The target is a PD(D/E)XK endonuclease domain-containing protein from the Bacteroidota/Chlorobiota group.

Target sequence: MAEISRNNTGLAGEYFVAAELYRRGWSVGMTIGNAKAVDVFAEKEDIMVQIQVKSIYKRAHSGWPMMNDRVKKDCIYIFVNLNADIMDKPDYYICTSEEALDAIDQYTTRGIVTLGKMKKSGCKDQWDKLSVQSKAVKKLRK

Starting minibinder sequence: MTLEDQLENLMEAVLLNIRWAEEEGGDPEDLRKTRREILDELKEVISRYGGNTERFQAFYDYYRSQL

Structure prediction before any mutation:
């Protein structure tokens, strides 16, 4: 099956994340446009979370390009492997901004988060992290 | 991560860099420079690994020669 465009890969990942959040009881706001600050806002009770979605189509030896100086603080990063080459269910790796930063293999001009690293990270399907991260951020504010 | 996990990760990063060069285009010299950086790190981690290094060393030797 031919690989879809990078744009469609990104949009598919965002919509898959939105759908997962909705069925887990979150209200979801999706942003539109090329200059957007975050991809997804999620709200549940009195908790609000800002989410960046990074998506790959799927392949062995795959990963997400990501520069360490582009990591936004106080954001949840959801790395999505669409598994679209076999049309299987996506895999989701839910990371705090600190976990995302730590996962980046940074080189002079390129940064890489490998799929293998995400598979071993303990971040797979950790959706409860959205509640914990929001409470930690809220707790630090006066 | 264990040293073996680091070795597997670095090998995966080399292959990903090669795939990006084939699929994305971009500056071949810039991509090759990044691949050299990954391989240098791989060599360093191999030197610290106490187990059997045969497959890691073979991987390193092959892709280093392709630079």
């Amino acid at each position: 099956m031919a690989e879809i465009s990078r744009n469609n890969t990104g949009l598919a990942g965002e919509y898959f994340v939105a759908a997962e959040l909705y069925r887990r009881g979150w209200s979801v706001g999706m942003t539109i446009g090329n200059a957007k600050a975050v991809d997804v806002f999620a709200e549940k009770e009195d908790i609000m979370v800002q989410i960046q979605v990074k998506s790959i189509y799927k392949r062995a030896h795959s990963g997400w390009p990501m520069m360490n100086d582009r990591v936004k603080k106080d954001c949840i990063y959801i790395f999505v492997n669409l598994n679209a080459d076999i049309m299987d269910k996506p895999d989701y790796y839910i990371c705090t901004s600190e976990e995302a930063l730590d996962a980046i293999d940074q080189y002079t001009t390129r940064g890489i988060v490998t799929l293998g690293k995400m598979k071993k990270s303990g971040c797979k399907d950790q959706w409860d992290k959205l509640s914990v991260q929001s409470k930690a951020v809220k707790k630090l504010r006066k | 991560m264990t040293l073996e996990d680091q070795l597997e990760n670095l090998m995966e990063a080399v292959l990903l860099n090669i795939r990006w060069a084939e699929e994305e285009g971009g500056d071949p010299e810039d991509l090759r420079k990044t691949r050299r950086e990954i391989l240098d790190e791989l060599k360093e981690v191999i030197s610290r690994y106490g187990g059997n290094t045969e497959r890691f060393q073979a991987f390193y030797d092959y892709y280093r020669s392709q630079l």

All structures and effects on binding described here are computed predictions, not laboratory measurements.

Our template, the best design so far, is at first the starting binder. Its I18, in helix 1, has no steady contact with the target. Does I18->R strengthen the binder's hold?

Prediction: No, binding stays roughly where it was. Arginine finds no partner either, which probably explains the indifference. The template keeps I18.

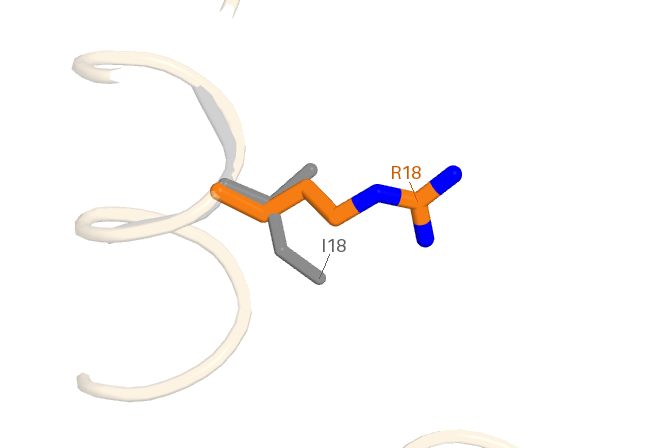
I18->R, with the old side chain gray and the new one orange; target residues, blue in other close-ups, are too distant to be drawn. Dashes in these pictures mark polar contacts in a single prediction; the discussion ignores those that don't recur across predictions.

Binder W20, in helix 1, rests against target W64, P65 and I112. Should we consider W20->F a downgrade from the template?

Prediction: Yes, a large downgrade. The binder can no longer be placed on the target with confidence. Phenylalanine is aromatic too, but its single ring may cover too little of this patch. W20 stays.

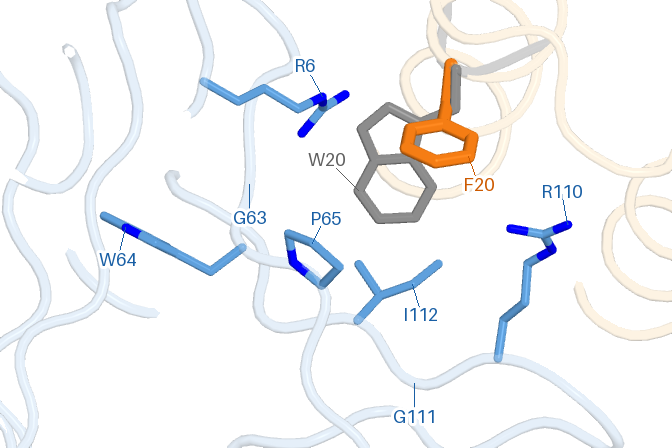
W20->F laid onto the template's pose, with target residues including W64, P65 and I112.

Binder L15 touches target H61, the binder's loop residue E24 forms a salt bridge with target R6, and I38 in helix 2 lies against target Y107. Any binding penalty from L15->H, E24->D and I38->D together?

Prediction: Yes, a heavy penalty, and the design is dropped. No reliable complex emerges. Putting a charge against the tyrosine ring is a plausible cost, though the three mutations cannot be judged separately.

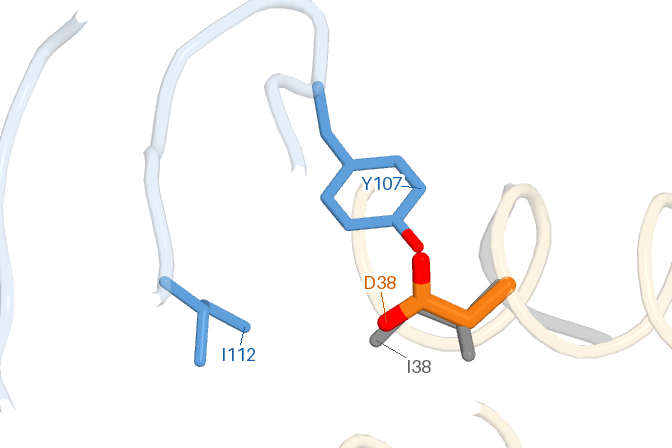
I38->D laid onto the template's pose, with target Y107 and I112.

Binder R19 touches target R59 and hydrogen-bonds to the target backbone at A60 and H61. In helix 2, D30 engages target T109 and R110, while T34 contacts target Y107 and R110. Gain, loss or no change from R19->E, D30->E and T34->V?

Prediction: Gain, and all three mutations enter the template. E19 forms a salt bridge with target K58. E30 keeps the hydrogen bond to target T109 and the salt bridge to R110, and now also lies against that arginine. V34 keeps threonine's partners. Better charge matching and closer packing may both help, but no single mutation can claim the credit.

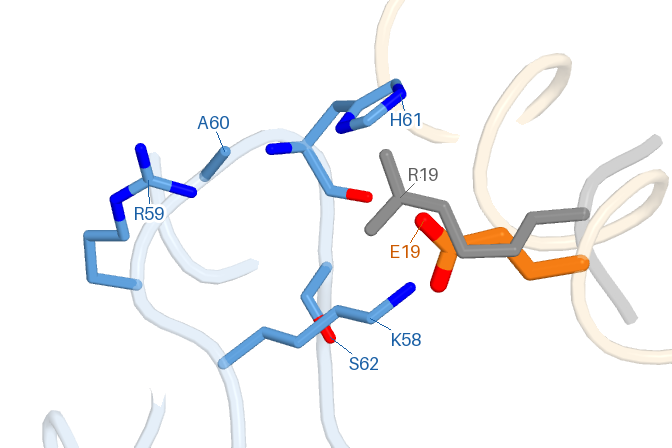
R19->E beside target K58, R59, A60, H61 and S62.

In this template, E19 pairs with target K58, and W20 sits against target P65, R110 and I112. What is the net effect of E19->Q with W20->I?

Prediction: A large net loss in binding, so the template stands. The bound arrangement becomes uncertain. Removing tryptophan may be enough to explain this, given the phenylalanine result, although losing the negative charge could add to it.

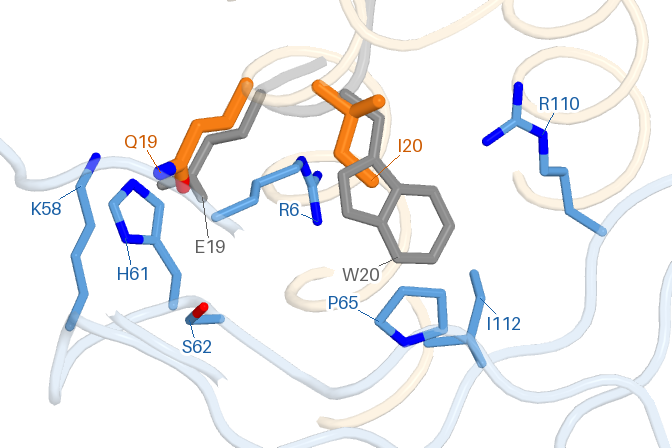
E19->Q and W20->I laid onto the template's pose, with target residues including K58, P65, R110 and I112.

Binder E8, in helix 1, only grazes target K120, whereas E30 holds target T109 and R110. Do E8->Y and E30->R render the binder less effective?

Prediction: Yes, far less effective, and neither is kept. There is no dependable structure to inspect, but a positive charge facing target R110 would be expected to turn attraction into repulsion. The tyrosine's share is unknown.

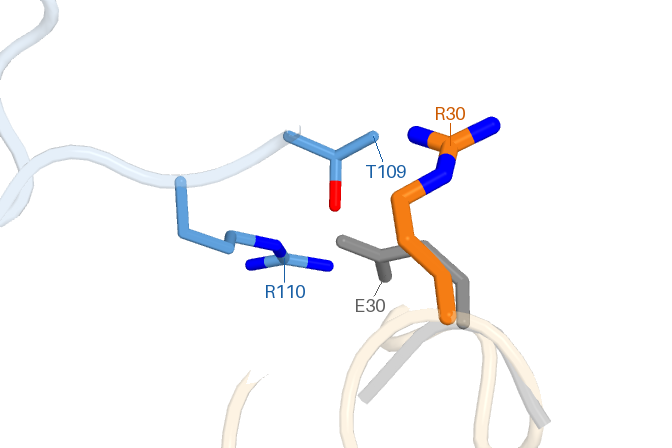
E30->R laid onto the template's pose, with target T109 and R110.

Consider target Y107. Binder L10 brushes it from helix 1. From helix 2, E41 hydrogen-bonds to it, and E37 leans on it while hydrogen-bonding to target T108. Do L10->I, E37->V and E41->I strengthen the binder's hold?

Prediction: No, binding gets much weaker, and the design is set aside. The binder finds no convincing placement. Valine and isoleucine side chains cannot make the glutamates' hydrogen bonds, a likely cause, though none of these mutations is tested alone.

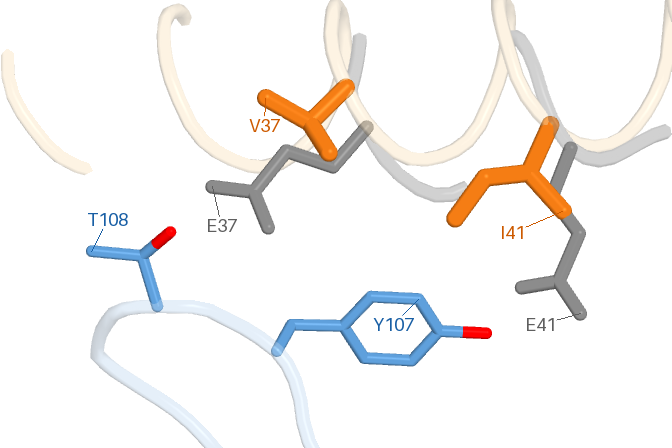
E37->V and E41->I laid onto the template's pose, with target Y107 and T108.

In helix 1, E12 lies against target T114 and hydrogen-bonds to the backbone of target G116, while L15 touches target H61. Is the design with E12->Y and L15->F a downgrade?

Prediction: Yes, a steep downgrade, leaving the template unchanged. The complex is too uncertain to show new contacts. Two aromatic rings may crowd this stretch, and the backbone hydrogen bond is probably lost.

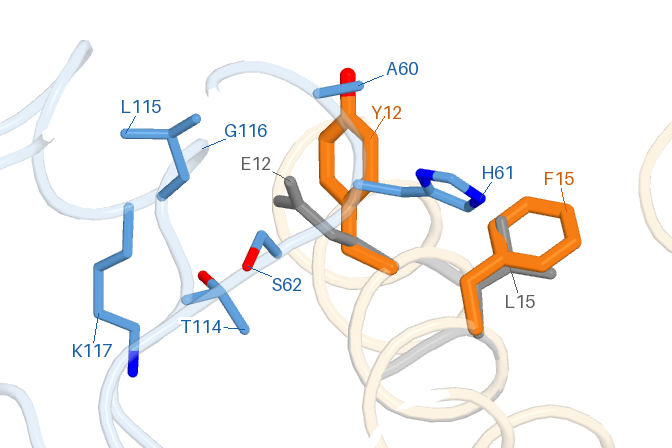
E12->Y and L15->F laid onto the template's pose, with target residues including H61, T114 and G116.

Binder N9 hydrogen-bonds to target D105 and T114, E30 pairs with target R110, and I38 meets target Y107. Any binding penalty from N9->R, E30->Q and I38->V?

Prediction: Yes, a severe penalty, and none is retained. No trustworthy binding mode appears. Each mutation could contribute: arginine is long for asparagine's site, glutamine cannot form a salt bridge, and valine offers less surface to the tyrosine.

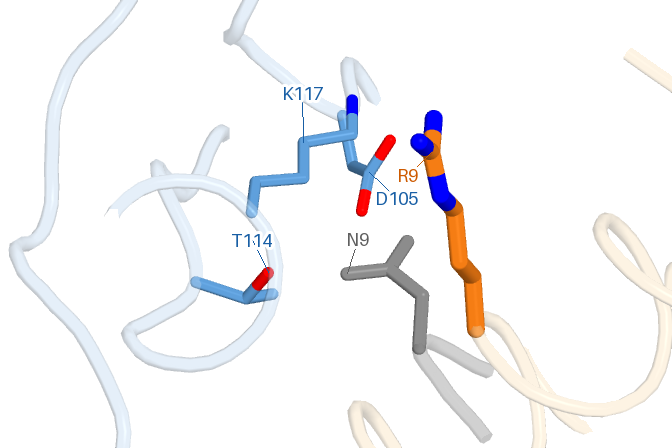
N9->R with target D105, T114 and K117.

In helix 1, Q6 has no steady partner, and A13 makes only light contact with target I112 and T114. Gain, loss or no change from Q6->R with A13->S?

Prediction: Gain, and both join the template. The binder's new R6 forms a salt bridge with target D105, despite approaching the positive target K117. S13 lightly touches target D105, I112 and T114. The salt bridge is a tempting explanation, but the serine may matter too.

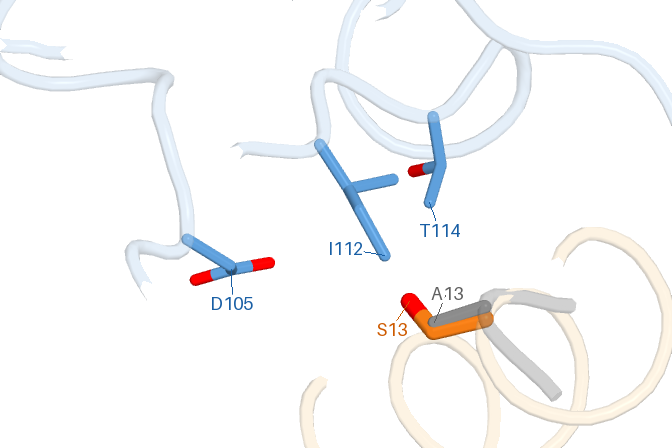
A13->S with target D105, I112 and T114.

Binder L16, in helix 1, lies over target S62 and G63. What is the net effect on binding of L16->I?

Prediction: A large net gain, giving us a new template. I16 keeps both contacts and adds target H61, I112 and T114. Elsewhere, binder W20 regains contact with target W64, while binder D5 stops packing against target K120. Leucine and isoleucine are the same size, so the benefit probably comes from shape: branching nearer the backbone seems to fit these target strands better.

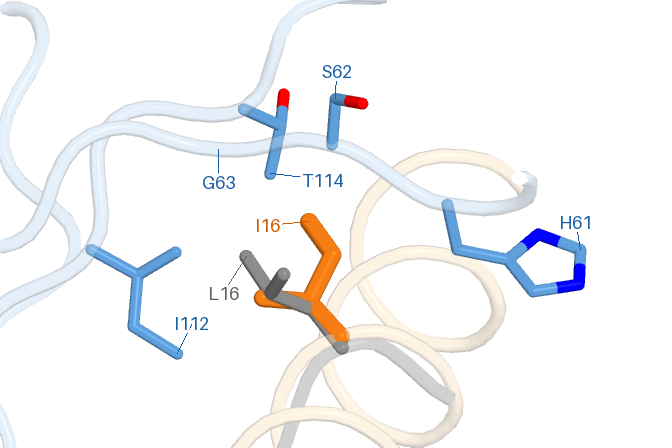
L16->I among target H61, S62, G63, I112 and T114.

Binder S13 just reaches target D105, I112 and T114, and G26, in the binder's loop, has no steady contact. Do S13->Q and G26->I make the binder less effective?

Prediction: No, about equally effective, so the template stays. Q13 hydrogen-bonds to target D105 and Y107 and nestles against I112 and T114, while I26 skims target R6 and R110. Binder E12 gains a hydrogen bond to target T114, but W20 loses target W64 and E41 loses its bond to target Y107. The gains and losses may simply cancel.

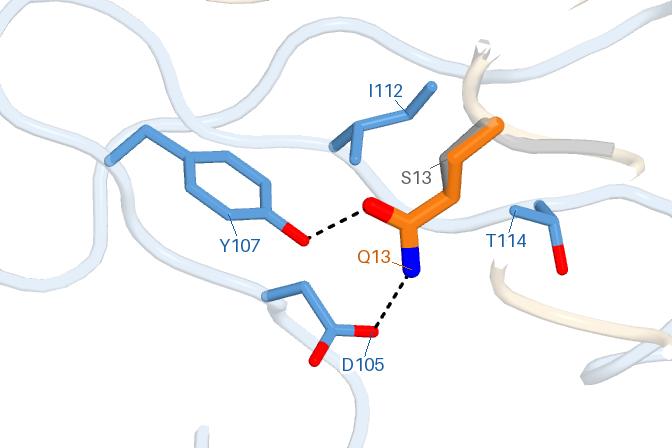
S13->Q with target D105, Y107, I112 and T114.

Binder W20 covers target W64, P65 and I112. One turn along, E23 forms a salt bridge with target R59 but also sits near the negative target E3. Do W20->L and E23->Q strengthen the binder's hold?

Prediction: No, binding gets weaker, and both are discarded. L20 merely grazes target R110, and Q23 touches target R59 without the salt bridge. Any relief from repulsion is apparently outweighed by the lost contacts.

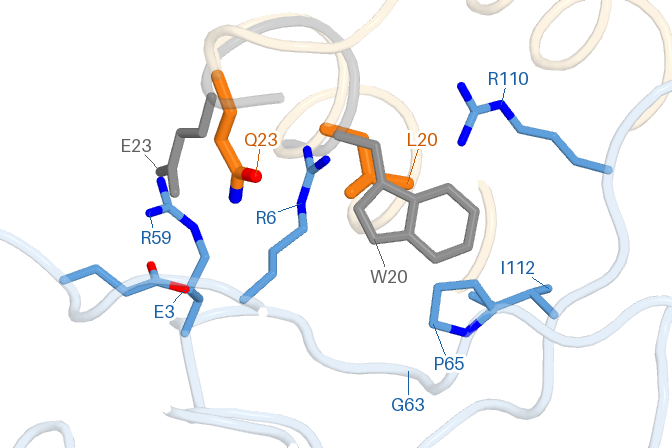
W20->L and E23->Q with target residues including E3, R59, P65, R110 and I112.

Binder E12 bonds to the backbone of target G116, E24 now only brushes target R6, and L31 in helix 2 rests on target R110. Should the design with E12->L, E24->P and L31->M count as a downgrade?

Prediction: Yes, a major downgrade, and it is not carried forward. The binder's position becomes unclear. Leucine cannot accept the hydrogen bond, and proline may distort the loop, but we cannot divide the blame among the three.

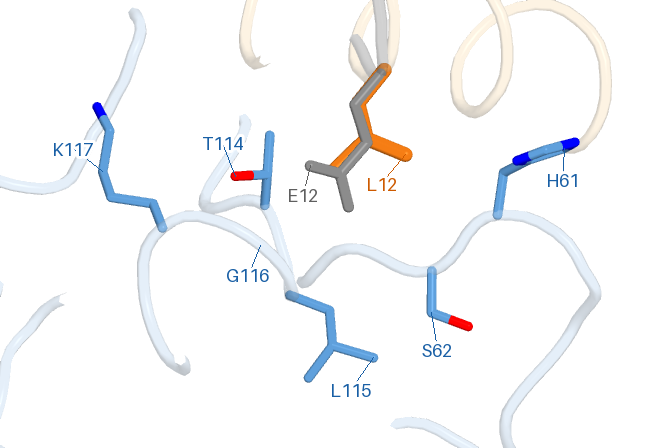
E12->L laid onto the template's pose, with target residues including T114, L115 and G116.

With I16 in the template, binder W20 contacts target W64, P65 and I112, as it does in the starting design. Any binding penalty from W20->F in this setting?

Prediction: Yes, a large penalty, so W20 remains. F20 keeps only target P65, and binder E41 loses its hydrogen bond to target Y107. The same result in two templates suggests that this patch needs tryptophan's broad ring system.

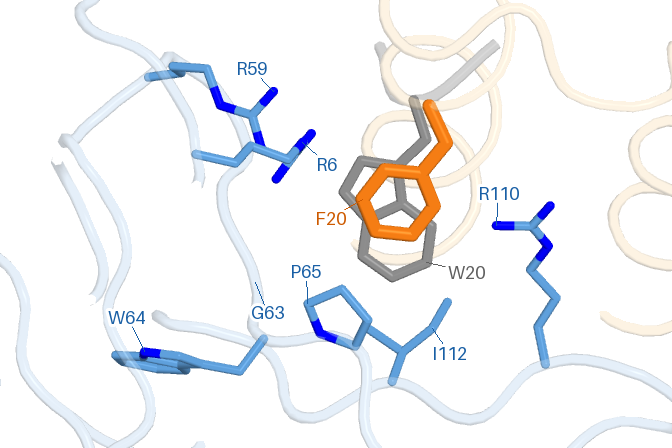
W20->F with target residues including W64, P65 and I112.

Near the start of helix 1, D5 forms a salt bridge with target K120. Gain, loss or no change from D5->E?

Prediction: Essentially no change, and D5 stays. E5 makes only glancing contact with target K120, suggesting that this salt bridge contributes little.

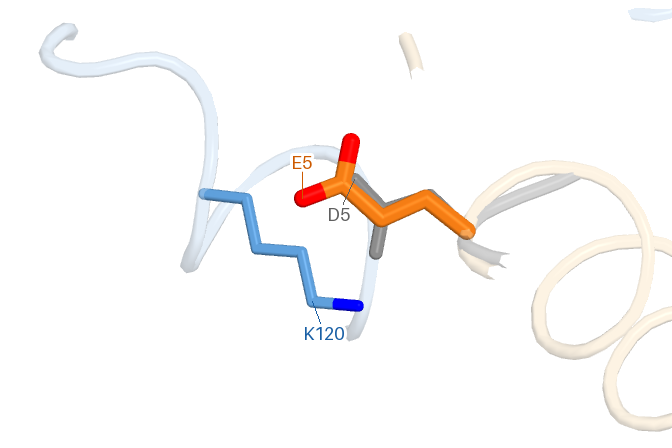
D5->E beside target K120.

Binder E30 hydrogen-bonds to target T109 and forms a salt bridge with target R110, lying against both. What is the net effect of E30->R alone?

Prediction: A large net loss in binding, so E30 stays. R30 has no steady target contact. With the mutation isolated, the lost contacts and repulsion from target R110 are the likely explanation.

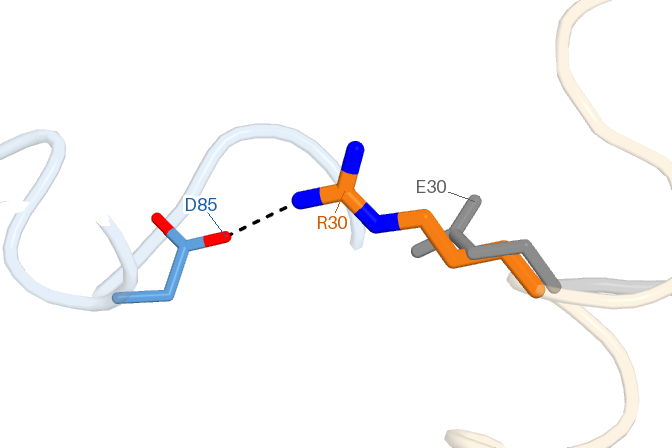
E30->R with the old binder laid onto the new pose, showing target D85.

The best design overall carries Q6->R, A13->S, L16->I, R19->E, D30->E and T34->V. It is predicted to bind far better than the start, with a confidently modelled interface.

Final sequence: MTLEDRLENLMESVLINIEWAEEEGGDPEELRKVRREILDELKEVISRYGGNTERFQAFYDYYRSQL

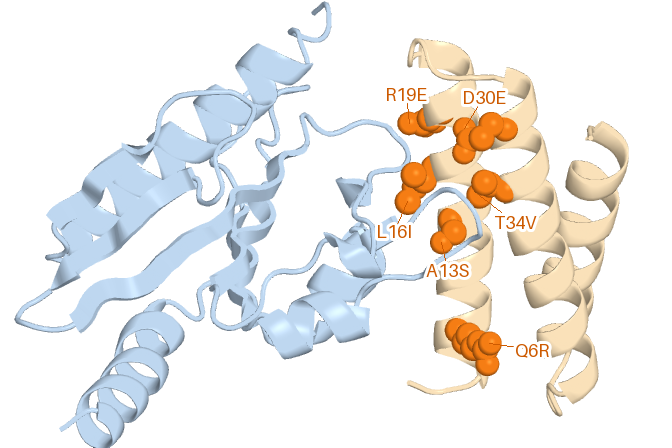
The final complex, with the target pale blue, the binder pale orange and side chains that differ from the start as orange spheres.

So what does this target want? In helix 1, the predictions favor tryptophan at 20, against target W64, P65 and I112, and isoleucine at 16, spanning target H61 to G63, I112 and T114. In helix 2, they favor an acidic residue at 30, facing target T109 and R110. Single mutations support the importance of all three positions.

The other preferences rest on combined mutations and are less certain. The predictions favor hydrogen-bonding side chains at binder N9, E12, E37 and E41, and nonpolar ones at L15, L31, V34 and I38, which meet target H61, Y107 and R110. They also favor a binder arginine at 6 near target D105, and glutamate at 19, which in the final model bonds to the backbone of target H61.

The changes to avoid, by these predictions, are a smaller side chain at binder position 20, a positive charge at 30, and probably hydrophobic replacements at 12, 37 and 41. Binder positions 5 and 18 tolerate the mutations tried, and extra contacts at 13 bring no predicted benefit when others are lost alongside them.